Substitutions in a minibinder against a bacterial ASCH domain-containing protein

The binder covered a surface of a bacterial ASCH domain-containing protein made up of a helix ending in alanines, the loop that follows it, a loop rich in aromatic residues and glycine, and neighbouring strands.

Target sequence: MTHTPPDPAGHKRHRPYRFGWYGDAGMGETLIQLILDGRKTASACPASEPEDIRAGETLVLIDKAGRERGRILVTRIETRRFDGFEAGLEGELGLPLERFREMFAAAEGRAPRPDEPMRVTHFELLP

Starting binder, 64 residues: MFVISKELFKEVVKEMYEELYGDTPYLDDYIEDFYKRFTKEERLKFLRKLNELVKKKNPEKYRI

Backbone model:
Amino acid sequence: MTHTPPDPAGHKRHRPYRFGWYGDAGMGETLIQLILDGRKTASACPASEPEDIRAGETLVLIDKAGRERGRILVTRIETRRFDGFEAGLEGELGLPLERFREMFAAAEGRAPRPDEPMRVTHFELLP
Amino acid sequence: MFVISKELFKEVVKEMYEELYGDTPYLDDYIEDFYKRFTKEERLKFLRKLNELVKKKNPEKYRI
């Protein structure tokens, strides 16, 4: 009983990547569905939020309740001003910028500033 | 200049309020009245305050 061998290979535990927060009115689920449908390949948050995710990392996509919804591979992380979110990033975010502004306002109670530094995490859905 | 739709405002406020205070009778009507009485800026300030309170109770990172 006392001699269970240690795990010789070491387990790779993929970190959770959550979409959804309390009071989000289902916005997190909408974002997850966009990812699962292949329509969303990037996400953004204010760059001031601490996060140590790295390119090449595999993450477990979870919903607000912590349920696993899939896996994503992080392909690139960048910091970009909000006014640099023009055409192109809408396709990767899976949203028109007007919708992004609306979701941001619901979460922050303010508009994003044009010069606001945003962390943009690019990813692809894994099989 | 930006806009949050009335429908999203009401849903977000309801969900945050219920998270903080539980089921509240007539909440839909109260939120509708609040929306009509207050300016856009007052509504955003209210959203910010509710988000602060929810984050204290449930500190979670949002991302879009």

The binder met this surface with its first and third helices and both terminal loops. All structures and binding outcomes described here were computed, and none was measured. Each variant was made from the best design so far, called the parent.

The first substitution, p.Arg63Pro, replaced an arginine that lay against target Tyr17 and Phe19, hydrogen-bonded to Tyr17 and the Arg18 backbone, and formed a salt bridge with Glu51. The prediction was that binding would be severely compromised if this change were made. No reliable bound arrangement emerged. Proline cannot supply arginine's polar contacts and may also have distorted the binder's tail.

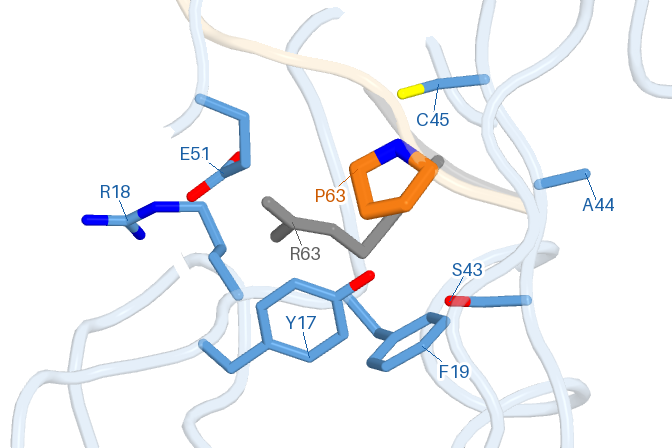
The p.Arg63Pro site, with the old side chain in gray, the new one in orange, and target residues including Tyr17, Arg18, Phe19 and Glu51 in blue. The close-ups each come from a single predicted structure, whose polar contacts are dashed; the text follows the consensus of the predictions, so the two can differ.

In the first helix, p.Met16Leu changed a methionine that only grazed target Tyr22 and Gly23. Applied to the parent, it yielded a tighter predicted binder and was carried forward. Leu16 settled against Gly23, suggesting that the branched, less flexible side chain fitted better over the backbone that glycine leaves exposed.

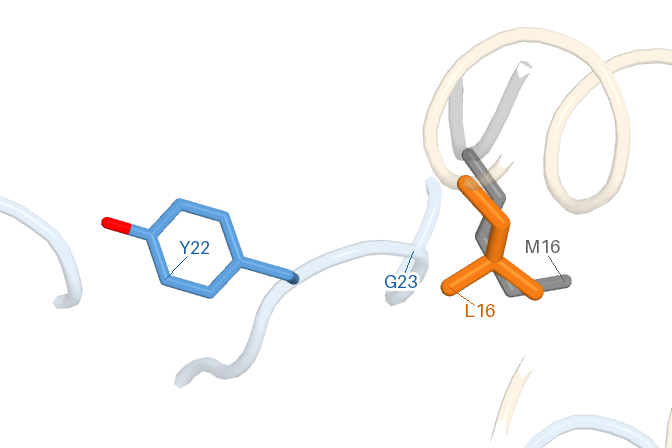
The p.Met16Leu site beside target Tyr22 and Gly23.

In the third helix, p.Asn51Glu replaced an asparagine that hydrogen-bonded to the backbone of target Ala106 and touched Ala107. The variant's modelled binding fell far short of the parent's, and it could not be placed with confidence. Asparagine can donate a hydrogen bond to the free carbonyls at a helix end, whereas glutamate would probably be repelled by them.

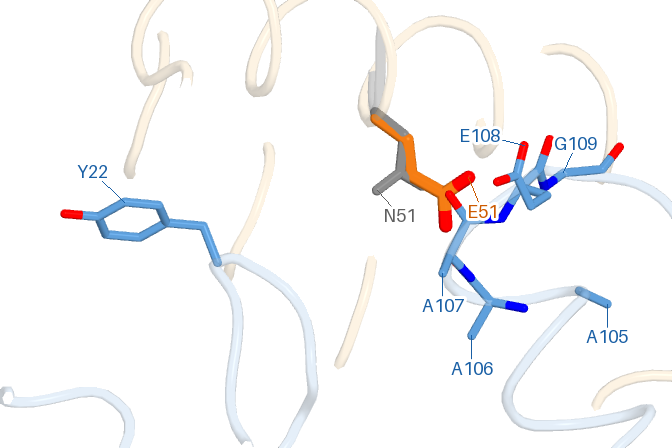
The p.Asn51Glu variant laid onto the parent's pose, near target Ala106, Ala107 and Glu108.

In the same helix, p.Leu44Tyr exchanged a leucine resting on target Gly109. Predicted affinity showed a large improvement, and this variant became the parent. Tyr44 reached both Gly109 and Arg110, although binder Phe2 and Arg48 lost some packing. The broad ring probably covered this target loop better than leucine had.

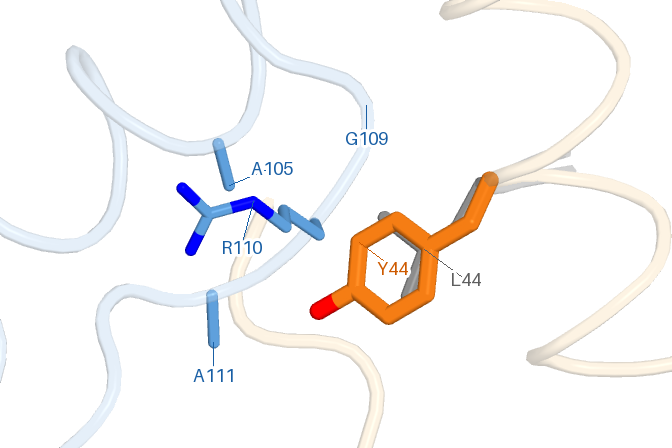
The p.Leu44Tyr site with target Gly109 and Arg110.

In the tail, p.Tyr62Lys removed a ring that contacted target Trp21, Pro46, Ala107 and Glu108 and hydrogen-bonded to Glu108. With this change, binding was expected to be badly compromised. Lys62 still touched Trp21 and Ala107 and bonded to the Ala107 backbone, but lost Pro46 and Glu108. Placing a charge in a largely nonpolar niche may have been costly.

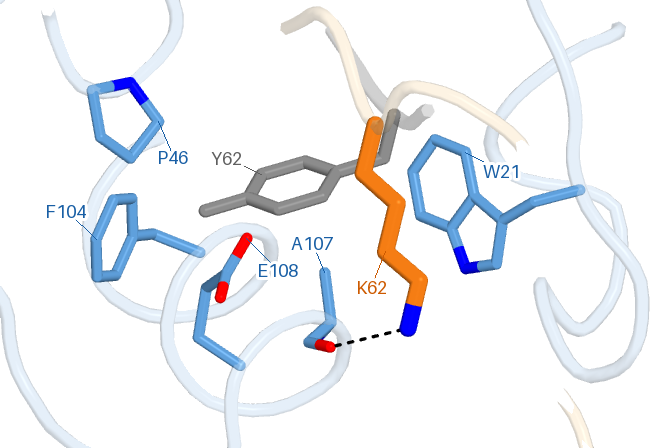
The p.Tyr62Lys site among target Trp21, Pro46, Ala107 and Glu108.

Near the N-terminus, p.Val3Asp replaced a valine lying against target Arg101. The substitution yielded a looser predicted binder and was not kept. Asp3 found no stable partner, and binder Ile4 and Ser5 lost contacts with target Glu102. Valine's nonpolar packing apparently suited the site better than a carboxylate, which nearby Glu102 may have repelled.

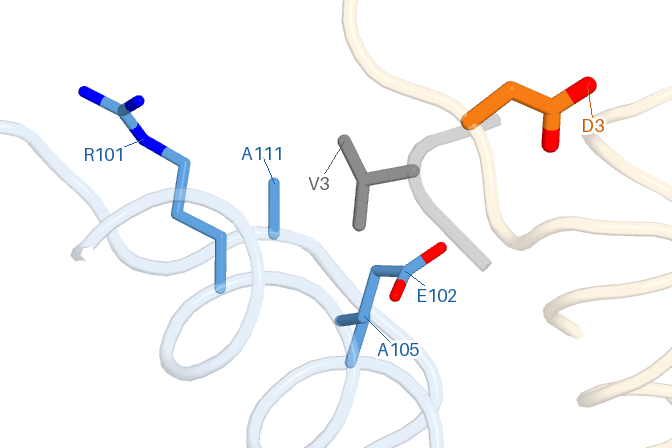
The p.Val3Asp site near target Arg101 and Glu102.

The next variant combined p.Tyr44Lys and p.Lys55His in the third helix. Tyr44 had covered target Gly109 and Arg110, while Lys55 had no lasting contact. The variant's computed binding greatly underperformed the parent's, with no dependable pose. Trading the ring for a positive charge beside Arg110 was a plausible cause, but the two effects could not be separated.

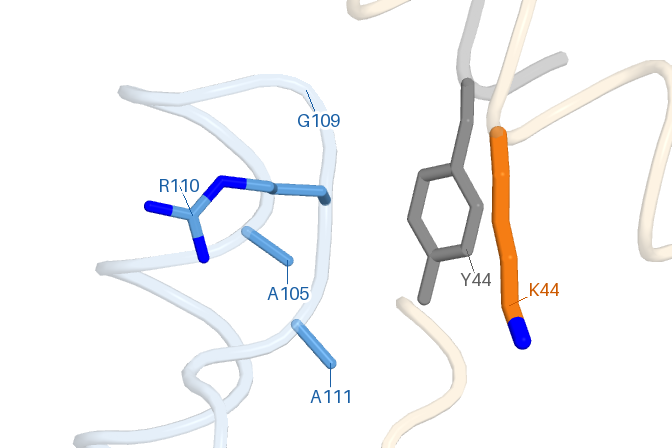
The p.Tyr44Lys site with target Gly109 and Arg110.

The pair p.Tyr62Pro and p.Arg63Lys altered the tyrosine held among target Trp21, Pro46, Ala107 and Glu108, and the arginine spanning Tyr17 to Phe19 and Glu51. Predicted affinity declined steeply from the parent's. Pro62 retained only Trp21 and Ala107. Lys63 stayed along the target strand and kept the Arg18 backbone bond, but lost the Glu51 salt bridge. Either substitution, or both, could have been responsible.

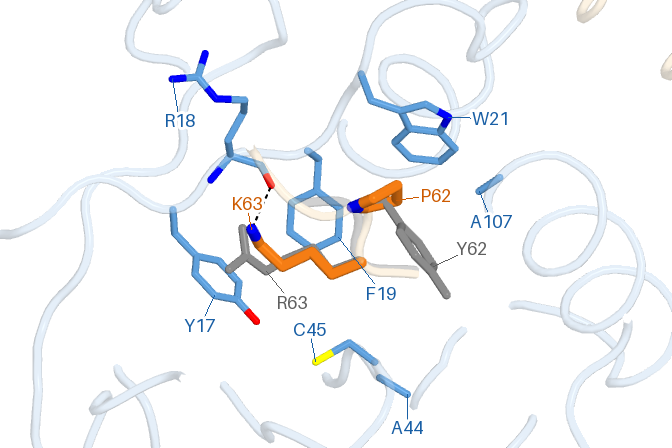
The p.Tyr62Pro and p.Arg63Lys sites with target Tyr17, Arg18, Phe19, Trp21 and Ala107.

In the third helix, p.Leu47Arg changed a leucine that lightly brushed target Ala105, Ala106 and Gly109. Were it made, the prediction indicated, binding would be heavily impaired. No convincing complex was obtained. A long, charged side chain was probably hard to accommodate against these small, uncharged residues.

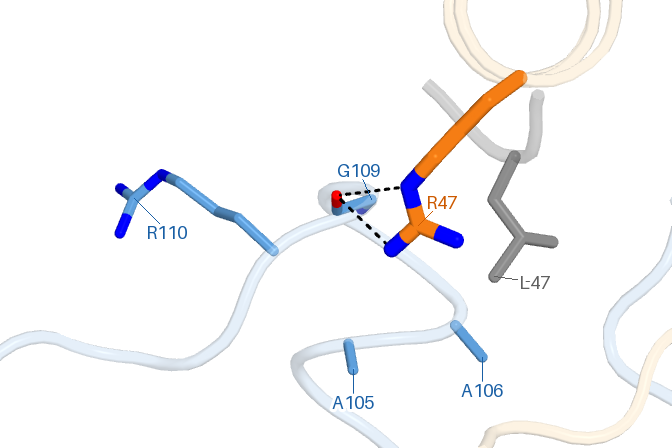
The p.Leu47Arg site facing target Ala105, Ala106 and Gly109.

In the first helix, p.Glu15Leu replaced a glutamate that touched target Gly23 and Ala25, hydrogen-bonded to the Asp24 and Ala25 backbone, and paired with target Lys64. It yielded a weaker binder in the model. Leu15 kept the packing but none of the polar contacts, whose loss seemed to outweigh any relief from removing a negative charge near Asp24.

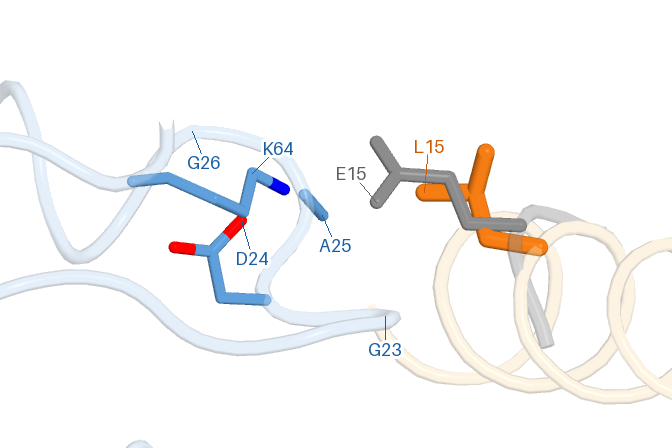
The p.Glu15Leu site with target Gly23, Asp24, Ala25 and Lys64.

Another variant joined p.Lys55Arg, at a third-helix position without a steady partner, to p.Glu60Ile, at a tail position touching target Tyr22. Its predicted binding outperformed the parent's, and both substitutions were carried forward. Arg55 hydrogen-bonded to the backbone of target Ala107, and Ile60 lay against Trp21 as well as Tyr22. A new donor at the helix end and a nonpolar side chain beside the rings could each have helped, but neither was tried alone.

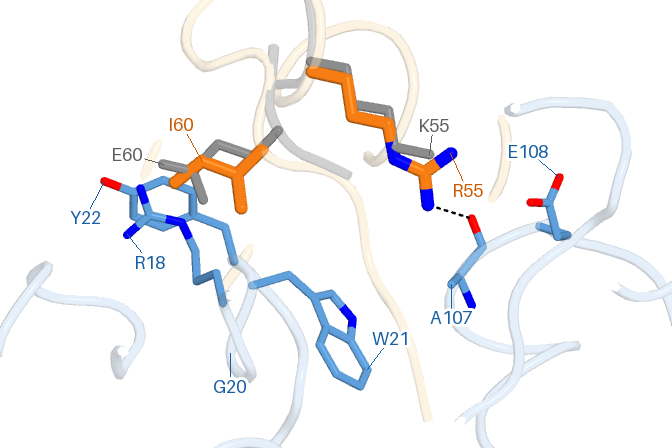
The p.Lys55Arg and p.Glu60Ile sites with target Trp21, Tyr22 and Ala107.

On this parent, p.Leu47Glu replaced the leucine skimming target Ala105, Ala106 and Gly109. Computed affinity registered a large decline. Glu47 made no persistent contact, the binder shifted, and its Val3, Ile4 and Ser5 each lost an interaction. Since both charges had fared badly, the position appeared to need a nonpolar residue despite its sparse contacts.

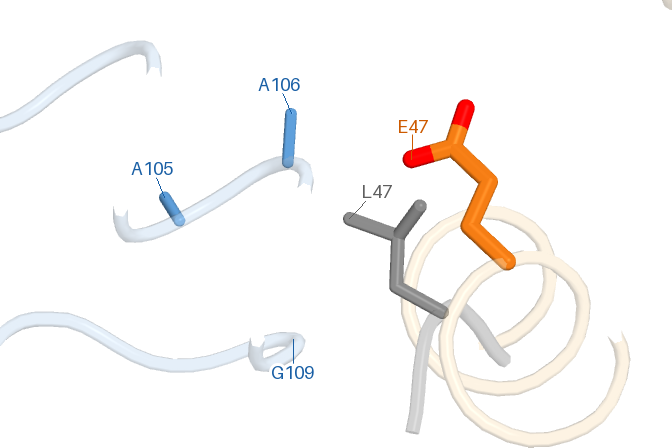
The p.Leu47Glu site facing target Ala105, Ala106 and Gly109.

The substitution p.Glu15Ile removed a glutamate that, in the current parent, hydrogen-bonded to the backbone of target Gly23, Asp24 and Ala25. If it were adopted, binding was predicted to suffer greatly. Ile15 merely rested on Gly23 and Ala25, and binder Val12 and Leu16 lost some packing. This parent already lacked the salt bridge to target Lys64, which pointed to the backbone bonds as the important loss.

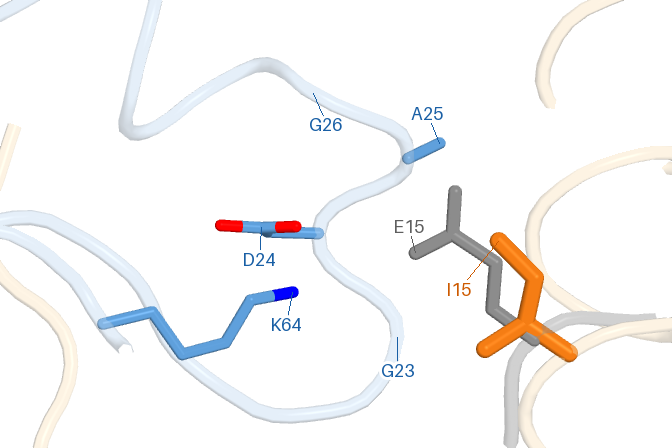
The p.Glu15Ile site beside target Gly23, Asp24 and Ala25.

Next, p.Glu15Trp was paired with p.Asn58Met, changing the same backbone-binding glutamate and a tail asparagine that touched target Tyr22. Together they yielded a much looser predicted binder. Trp15 lay on Gly23 and Ala25 without hydrogen bonds, while Met58 stayed on Tyr22. The result agreed with the other substitutions at position 15, although a contribution from Met58 could not be excluded.

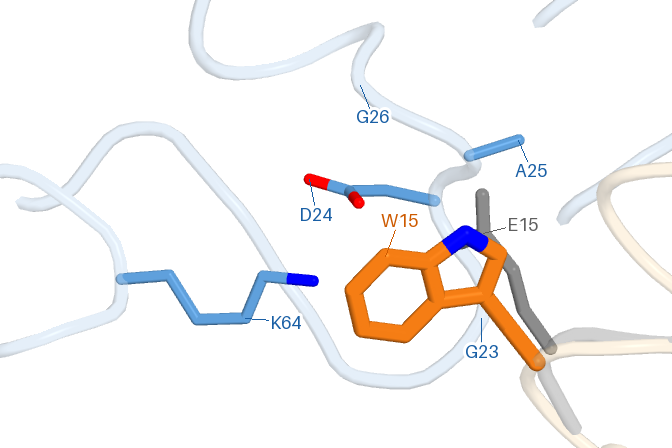
The p.Glu15Trp site beside target Gly23, Asp24 and Ala25.

In the first helix, p.Val12Tyr enlarged a valine sitting between target Gly23 and Ala106. The variant's modelled binding underperformed the parent's by a wide margin, and its placement on the target was uncertain. The ring was probably too large for the space between the target's loop and helix.

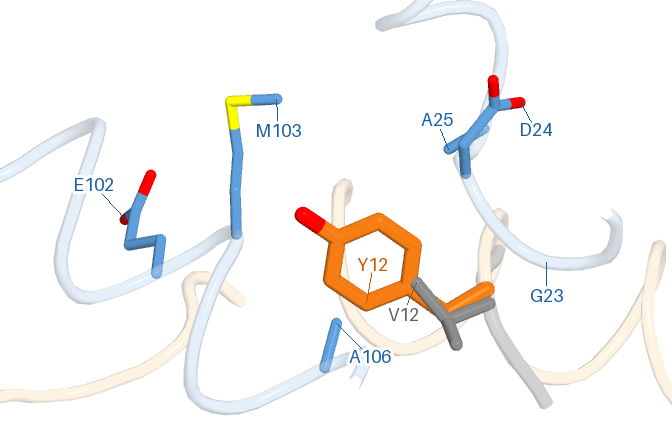
The p.Val12Tyr site with target Gly23, Met103 and Ala106.

In the tail, p.Pro59Gly was combined with p.Tyr62Pro. Pro59 had no regular target contact, while Tyr62 engaged target Trp21, Pro46, Ala107 and Glu108. Predicted affinity showed no real departure from that of the parent, which was retained. Gly59 found no steady partner, and Pro62 again kept only Trp21 and Ala107. The contacts did not explain why this was tolerated. Unlike the earlier Pro62 variant, this one had Arg55, Gly59, Ile60 and an intact Arg63, any of which might have mattered.

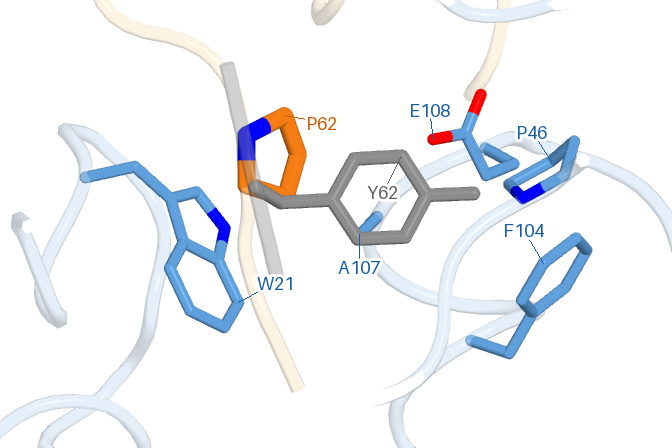
The p.Tyr62Pro site among target Trp21, Pro46, Ala107 and Glu108.

The best design overall carried p.Met16Leu, p.Leu44Tyr, p.Lys55Arg and p.Glu60Ile. It was predicted to bind far better than the starting binder, and its interface was modelled with confidence.

Final sequence: MFVISKELFKEVVKELYEELYGDTPYLDDYIEDFYKRFTKEERYKFLRKLNELVRKKNPIKYRI

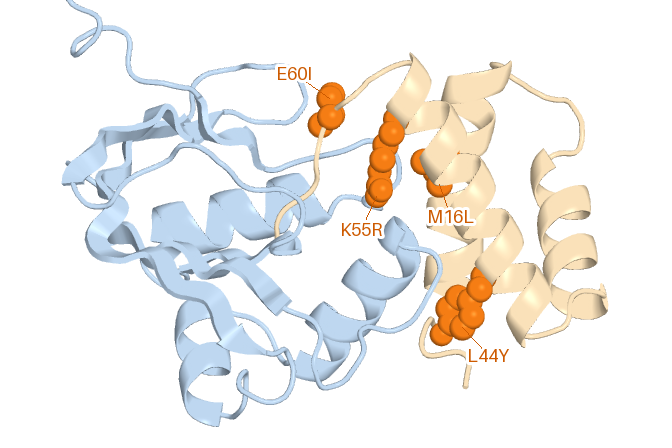
The whole final complex, with the target in pale blue, the binder in pale orange, and side chains that differ from the start as orange spheres.

The predictions favored a binder that offered hydrogen bonds to the target's exposed backbone. Binder Glu15 served as an acceptor for the loop from Gly23 to Ala25, while Asn51, accompanied by Arg48 and Arg55, supplied donors to the helix end from Ala106 to Gly109. Around these, they favored packing side chains sized to the site: valine at binder positions 3 and 12, leucine at 16 and 47, and an aromatic ring at 44 over target Gly109 and Arg110.

In the tail, the favored design kept Arg63 against the target strand and Glu51, with Ile60 and Tyr62 around target Trp21. Ile60 and Arg55 were supported only as a pair, and Tyr62 was replaceable in one setting. Binder Ile64 sat among target Leu31, Leu95, Phe100 and Met103 but was never varied. The predictions argued against nonpolar replacements at binder position 15, acidic residues at 3 or 51, either charge at 47, a bulky ring at 12, lysine at 62 and proline at 63.